Scientist: How does the starting design sit on its target, the nickel uptake substrate-specific transmembrane region from Calycomorphotria hydatis? These are the two chains.
Target: MRFIQFLKPRIHKKFYPMTVSRLILLGVVLFCGCSKEEVYNIVPVSGQVLLADKPLANVTIRFSPLRQTDSPNSGPSSYGKTDAEGRFELKTARVNSVPGAVAGPHRITFDSVYDEENDLDHSPVPDDYRLGIEYTVPKEGTDKAVIQLEKN
Starting binder: DSERVRQLYGVVKERLDSIENEGDIEKEQFKFIVNNVKSLYKLFKKKAESEQEKRELTLLYLTFLERAFP

Backbone model:
Amino acid sequence: MRFIQFLKPRIHKKFYPMTVSRLILLGVVLFCGCSKEEVYNIVPVSGQVLLADKPLANVTIRFSPLRQTDSPNSGPSSYGKTDAEGRFELKTARVNSVPGAVAGPHRITFDSVYDEENDLDHSPVPDDYRLGIEYTVPKEGTDKAVIQLEKN
Amino acid sequence: DSERVRQLYGVVKERLDSIENEGDIEKEQFKFIVNNVKSLYKLFKKKAESEQEKRELTLLYLTFLERAFP
Repeated sequence: MRFIQFLKPRIHKKFYPMTVSRLILLGVVLFCGCSKEEVYNIVPVSGQVLLADKPLANVTIRFSPLRQTDSPNSGPSSYGKTDAEGRFELKTARVNSVPGAVAGPHRITFDSVYDEENDLDHSPVPDDYRLGIEYTVPKEGTDKAVIQLEKN
Repeated sequence: DSERVRQLYGVVKERLDSIENEGDIEKEQFKFIVNNVKSLYKLFKKKAESEQEKRELTLLYLTFLERAFP
């Protein structure tokens, strides 16, 4: 039985009628509290991805923050797509994106192409990199992140 | 016991944390996460050395799907 956390007795309290003054007070509280948000150190990140010293072109990469503190939230992931020269610029992976990534340690992963006809996936990187690689975003950001992958 | 099972468990945990804690994740980035986990699961299942290992890998992937698509 896995219901111990749900066995606390529910204490019934009488519902208080809502009044006009309570509605006004609730509105004021919502305005005062609505500006608070998680603060992350988002810094600019750009660079180049190389595979065996050649540009890894036209690949979507994702930087996922690793837990670095006791905080339950490590901040948003960021992503970019490499160009013909293997260059990328990160932006956060949220609907309202901002340029850059949180500072601190990340795991970088690479998009795979799934071949539905043969039930196979095609990875742009060797299998050893399918789990991703670690990279630490400097506190001040960087425009010279070099992600160097080797062939097996 | 299996290194592949341990590795997939870590990936699943990390990706679910991203989905559950990153707020309004962009739709294409959600697809990226799902495809990444699926791709790794298929690779590890192909390389699995026993039926027990295959079952454990499959359970991890199904758990990921259940929590990613509530």

Colleague: The binder is a small protein with two helices joined by a loop, and it lies across strands and loops of the target. On helix 2, Phe32 packs among the target's Thr60, Arg62, Thr109, Phe110 and Asp111, while Leu40 packs on Arg130 and Leu131. In the binder's loop, Asp24 and Glu26 pair backbone to backbone with the target's Val95 and Ala93. Charge matters too: binder Glu14 faces target Arg107, Glu22 faces Arg62, Lys42 faces Asp119 and Lys47 faces Asp127. None of this has been tested at the bench. Structures and outcomes alike are model-based predictions, and whether any design really binds is unknown.

Scientist: Take that start as the reference. What happens with I25Y + K42Y + L43D?

Colleague: This design underperforms the reference in silico by a wide margin, so the reference stays. Tyr25 gains a hydrogen bond to the target's Ser77, and Tyr42 keeps its packing on Tyr114 but gives up the Lys42 salt bridge with Asp119. Asp43 forms a salt bridge with Arg130, yet it sits near Asp121, a like charge, and loses Leu43's packing on Asp127. The binder also shifts. That repulsion may contribute, but the mutations came together and can't be ranked.

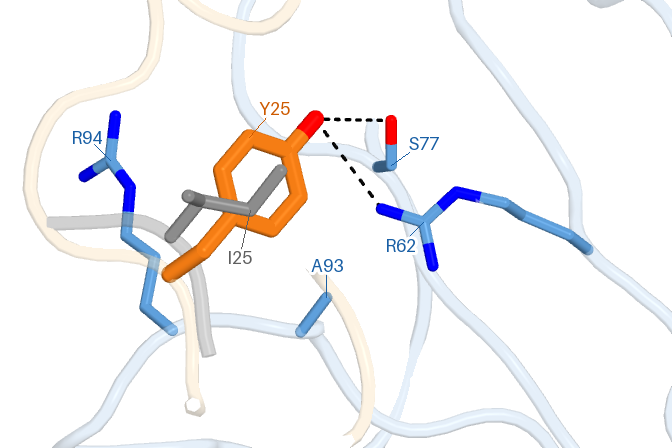
I25Y, with target residues Arg62, Ser77, Ala93 and Arg94; old side chain gray, new one orange, target residues blue. Throughout, dashed lines are the polar contacts of just the one model drawn; only those that persist from model to model count as bonds in the text.

Scientist: And Q7I + D24M + Q29Y, on the same reference?

Colleague: Far behind the reference in silico, and not carried forward. Ile7 loses most of Gln7's packing on target Leu131. Met24 keeps the backbone pairing with Val95, and Tyr29 keeps the hydrogen bond to Arg62 while adding packing on Arg62 and Ser77. Elsewhere the pose moves: Glu14 trades its salt bridge with Arg107 for one with Arg62, and Glu22 loses its own bridge to Arg62. The local gains at Tyr29 perhaps don't repay that rearrangement, though no single mutation can be blamed.

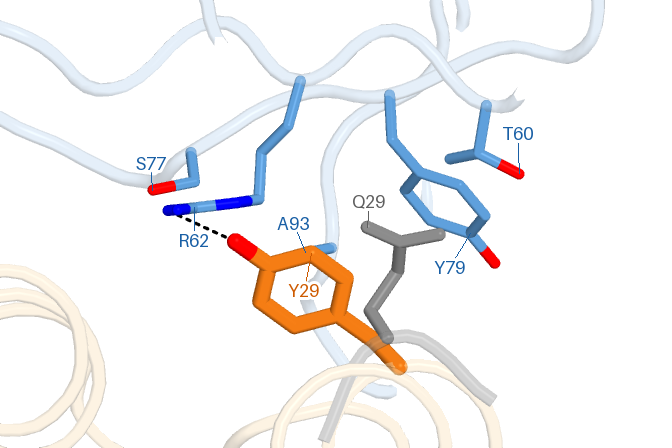
Q29Y, with target residues Thr60, Arg62, Ser77, Tyr79 and Ala93.

Scientist: What does Q29N do alone?

Colleague: It underperforms heavily in silico, and the reference is unchanged. Asn29 still hydrogen-bonds to the target's Arg62 and packs on Ala93, but the packing on Tyr79 is gone. The pose shifts, Glu26 loses its backbone pairing with Ala93, and Phe44 no longer packs on Leu131. A likely reason is length: asparagine is shorter than glutamine and covers less of the target.

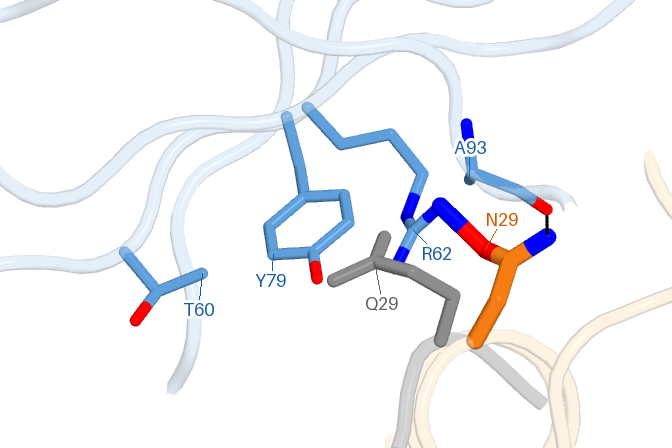
Q29N, with target residues Thr60, Arg62, Tyr79 and Ala93.

Scientist: Position 33 is an isoleucine packed on the target's Arg62. How does I33E fare?

Colleague: I33E underperforms the reference in silico and is set aside. Glu33 packs on Arg62 and adds a salt bridge to it, but in the shifted pose Glu22 loses its own bridge to Arg62, along with its side-chain hydrogen bond to Ser77 and its packing there. The new charge pair seems to replace an old one rather than add to it.

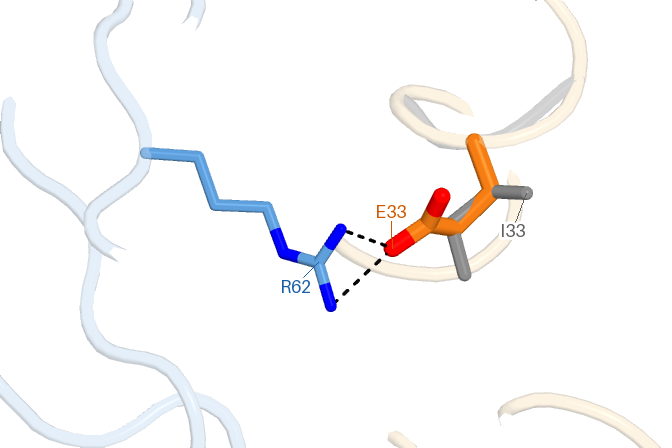
I33E, with target residue Arg62; the old binder is laid onto the new pose.

Scientist: Is the shorter acid, I33D, any different?

Colleague: The verdict is the same: it underperforms in silico, and the reference holds. Asp33 makes a salt bridge with Arg62 and a hydrogen bond to Tyr79. In exchange, Glu22 again loses its bridge to Arg62, and Glu26 loses both its hydrogen bond to Tyr79 and its packing on it. As with glutamate, the acid appears to compete with neighbours for the same partners.

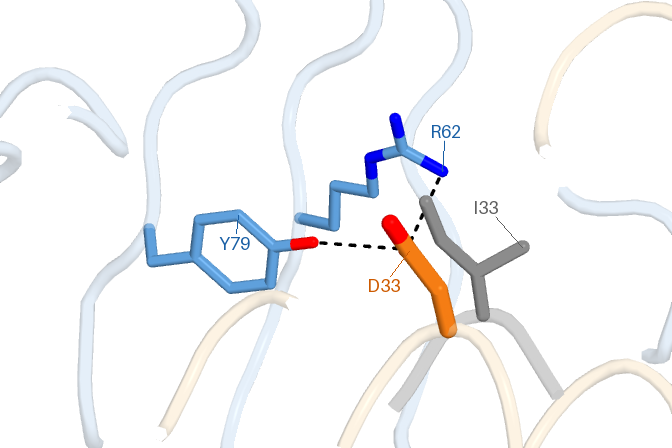
I33D, with target residues Arg62 and Tyr79.

Scientist: Next, L40S. Leu40 packs on the target's Arg130 and Leu131.

Colleague: L40S falls short of the reference in silico and is dropped. Ser40 only grazes Arg130 and no longer reaches Leu131. Val11 on helix 1 picks up packing on Leu131, which doesn't make up the difference. Serine is small and polar, so the probable cost is lost hydrophobic cover.

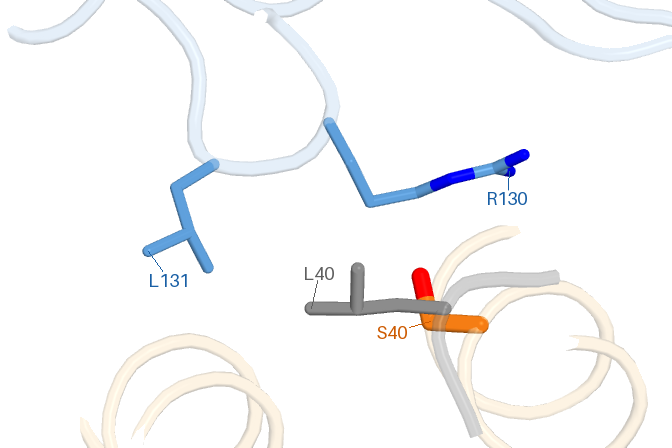
L40S, with target residues Arg130 and Leu131.

Scientist: What about R15K + N21Y + S39E?

Colleague: The combination lands far below the reference in silico, and nothing is carried forward. In the reference, Arg15 sits near Arg107, a like charge, the backbone of Asn21 hydrogen-bonds to Asn73, and Ser39 hydrogen-bonds to Ser112, Asp121 and Arg130. The model doesn't settle on a trustworthy placement for the new version, so its contacts can't be read, and they don't say which mutation matters.

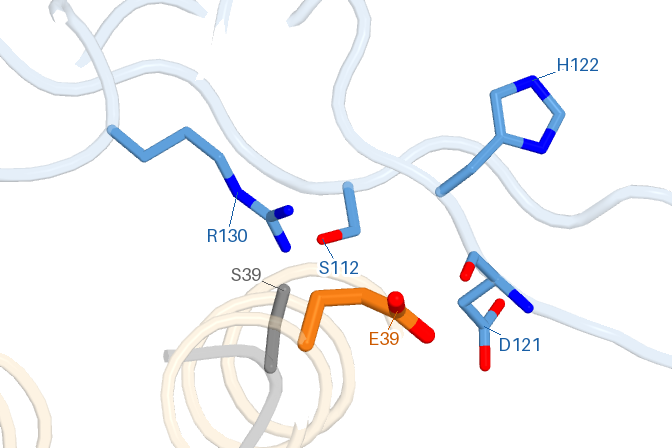
S39E, with target residues Ser112, Asp121, His122 and Arg130.

Scientist: Does a larger aromatic suit position 32, as in F32W?

Colleague: Not by these predictions: F32W underperforms in silico, and Phe32 stays in the reference. Trp32 still packs on the target's Arg62, Thr109 and Asp111 and gains a hydrogen bond to Asp111, but it loses the packing on Thr60 and Phe110. The bulkier ring system may simply fit this spot less well.

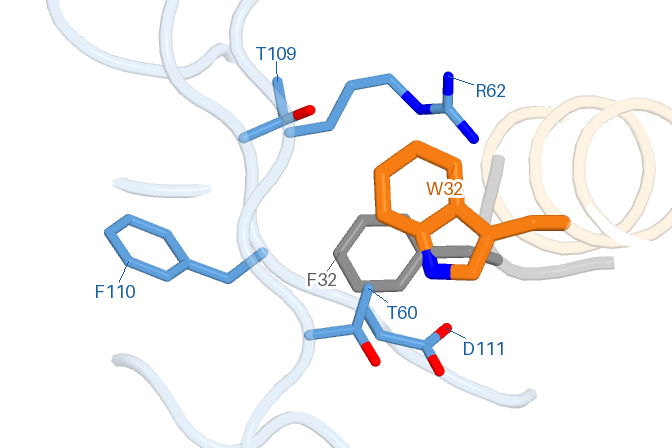
F32W, with target residues Thr60, Arg62, Thr109, Phe110 and Asp111.

Scientist: K47E reverses a charge near the target's Asp127. The result?

Colleague: It underperforms the reference in silico, so Lys47 remains. The salt bridge with Asp127 becomes a meeting of two negative charges, and repulsion is the natural suspect. Leu43 also stops packing on Asp127, Phe44 loses Leu131, and the backbone of Glu22 loses its hydrogen bond to Arg94.

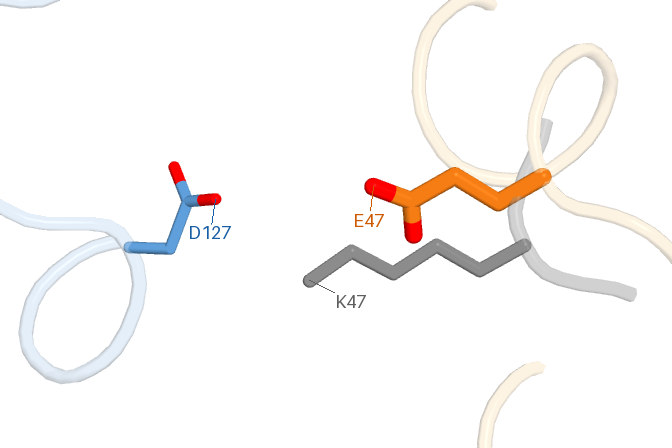
K47E, with target residue Asp127.

Scientist: Now I25L + Q29L + K42F.

Colleague: A large drop in silico; the reference is kept. Before the change, Ile25 has only slight contact with Ala93 and Val95, Gln29 hydrogen-bonds to Arg62, and Lys42 bridges to Asp119. Leucine and phenylalanine side chains can do neither of those last two jobs, which may hurt. The predicted placement is too uncertain to check, and the mutations can't be separated.

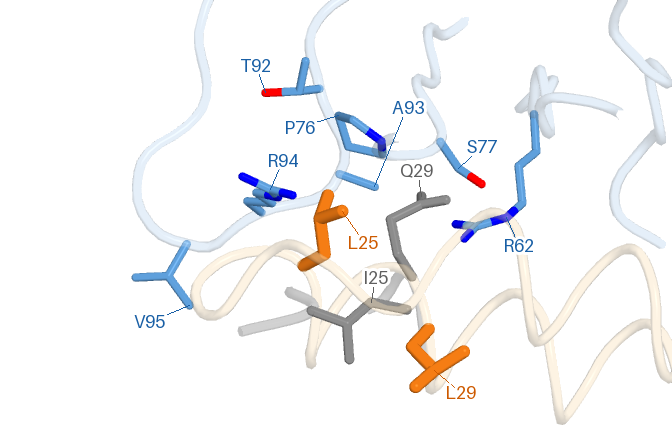
Q29L and I25L, with target residues Arg62, Pro76, Ser77, Thr92, Ala93, Arg94 and Val95; the variant is laid onto the earlier design's pose.

Scientist: E26A removes a side chain that hydrogen-bonds to and packs on the target's Tyr79. What follows?

Colleague: E26A outperforms the reference in silico and becomes the new reference. Ala26 gives up both contacts with Tyr79 but keeps the backbone pairing with Ala93. The listed contacts show only a loss, so they don't explain the gain. At most, they suggest that the backbone pairing can stand without the glutamate side chain.

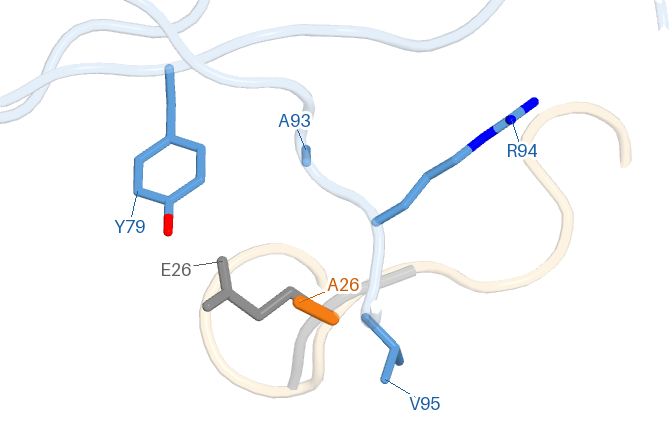
E26A, with target residues Tyr79, Ala93, Arg94 and Val95.

Scientist: With Ala26 in place, how does L43F do?

Colleague: It underperforms the updated reference in silico and isn't kept. Phe43 packs on the same target residues as Leu43, Asp127 and Arg130. Around it, the backbone of Ser39 loses its hydrogen bond to Arg130, and Lys47 loses its salt bridge with Asp127. The larger ring may disturb its neighbours here without reaching anything new.

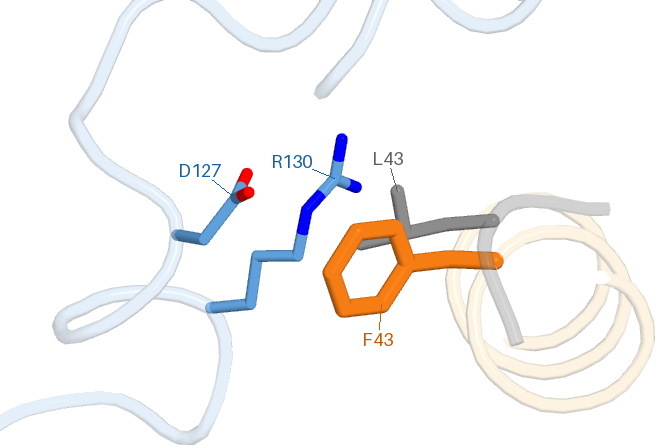
L43F, with target residues Asp127 and Arg130.

Scientist: E14K + K42R + F44I?

Colleague: Far worse than the reference in silico, so it goes no further. Glu14 forms a salt bridge with the target's Arg107 in the reference, and lysine would put a positive charge near another. That is a plausible problem, but the model gives no dependable pose, and the changes at 42 and 44 came along with it.

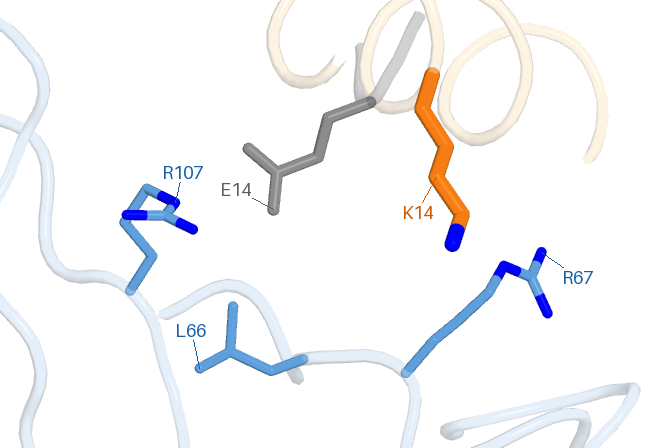
E14K, with target residues Leu66, Arg67 and Arg107; the variant is laid onto the earlier design's pose.

Scientist: Then E14R by itself?

Colleague: E14R alone also underperforms by a large margin in silico, leaving the reference as it was. The Glu14 salt bridge with Arg107 can't survive the swap, and like charges probably make matters worse on this background. Again the placement is too unsure for new contacts to be described.

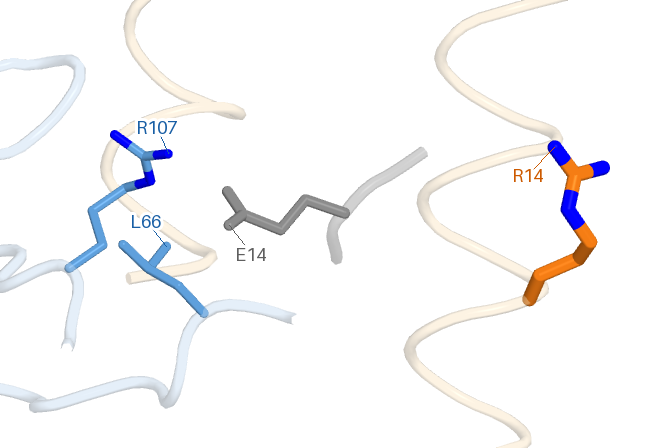
E14R, with target residues Leu66 and Arg107; the variant is laid onto the earlier design's pose.

Scientist: What of K42Y alone? In the current reference, Lys42 packs on the target's Tyr114.

Colleague: K42Y outperforms in silico, and the reference now carries Ala26 and Tyr42. Tyr42 keeps the packing on Tyr114 and adds a hydrogen bond to Glu116. Nearby, Lys46 gains a salt bridge with Asp119, while the backbone of Ser39 loses its hydrogen bond to Arg130. An aromatic side chain with a polar group plausibly suits a site that offers both a ring and an acid.

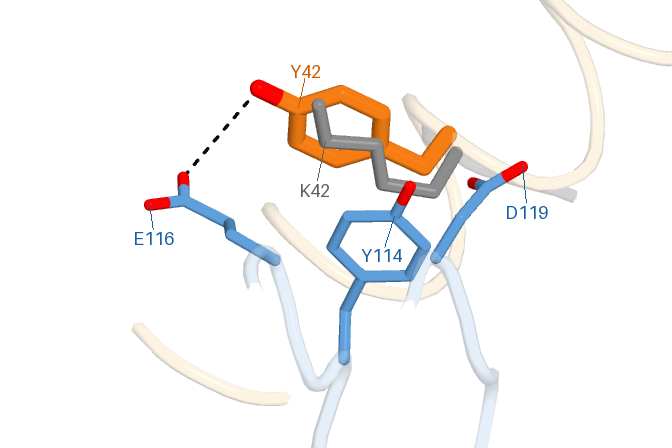
K42Y, with target residues Tyr114, Glu116 and Asp119.

Scientist: On that reference, E14R + R15Y + L43F?

Colleague: This triple outperforms the reference in silico and replaces it. Arg14 packs on the target's Leu66 despite sitting near Arg107, Tyr15 hydrogen-bonds to Thr109, and Phe43 packs on Asp127 and Arg130, which Leu43 only skimmed. Leu8 gains packing on Leu131, and Ser18 a hydrogen bond to Arg62. Against that, Glu22 loses its bridge to Arg62 and Lys47 its bridge to Asp127. The new packing may outweigh the lost charge pairs, but the credit belongs to the set.

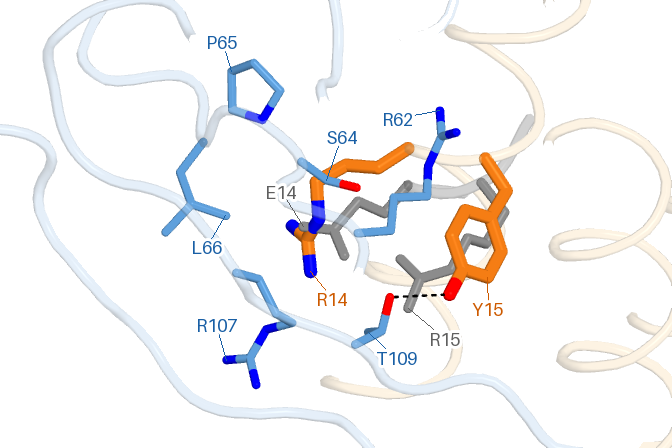
E14R and R15Y, with target residues Arg62, Ser64, Pro65, Leu66, Arg107 and Thr109.

Scientist: Glu22 no longer bridges to Arg62. Does I33E behave differently now?

Colleague: It underperforms in silico by a large margin, and Ile33 stays. Glu33 does form the salt bridge with Arg62 and still packs on it. But Leu8 loses Leu131, Arg14 loses Leu66, and Tyr15 loses its hydrogen bond to Thr109. One more charge pair evidently doesn't compensate for replacing a hydrophobic side chain here.

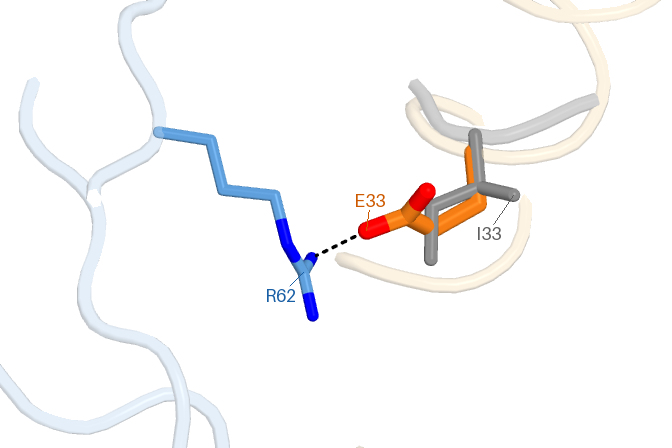
I33E, with target residue Arg62.

Scientist: Which design stands as the overall best, and what does this target want from a binder?

Colleague: The best is the reference carrying E14R + R15Y + E26A + K42Y + L43F, which far outperforms the start in silico.
Final binder: DSERVRQLYGVVKRYLDSIENEGDIAKEQFKFIVNNVKSLYYFFKKKAESEQEKRELTLLYLTFLERAFP

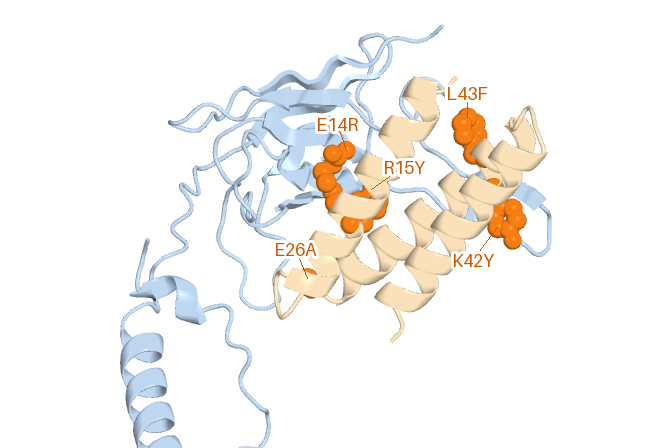
The whole final complex, target pale blue and binder pale orange, with side chains that differ from the start as orange spheres.

Scientist: And the lessons?

Colleague: The predictions favor a hydrophobic core on helix 2. Position 32 prefers phenylalanine to tryptophan among the target's Thr60, Arg62, Phe110 and Asp111. Position 33 wants isoleucine against Arg62; both acids underperform there, salt bridge or not. Position 40 needs leucine rather than serine over Arg130 and Leu131.

Around that core, polar reach helps. Glutamine at 29 beats asparagine beside Arg62, Tyr79 and Ala93, while tyrosine and leucine there were tried only in combinations. Tyrosine at 42 suits Tyr114, and alanine at 26 is enough to keep the backbone pairing with Ala93.

Some advice depends on context. Arginine at 14 and phenylalanine at 43 each underperform alone, yet both belong to the best design, alongside Tyr15 and Tyr42. Which partner makes them acceptable is unresolved.

As for what to avoid, the predictions disfavor an acid at 47 facing Asp127, and acids at 33 in exchange for hydrophobic contact. A new salt bridge is no guarantee of a better predicted binder, especially when its neighbours lose their own contacts.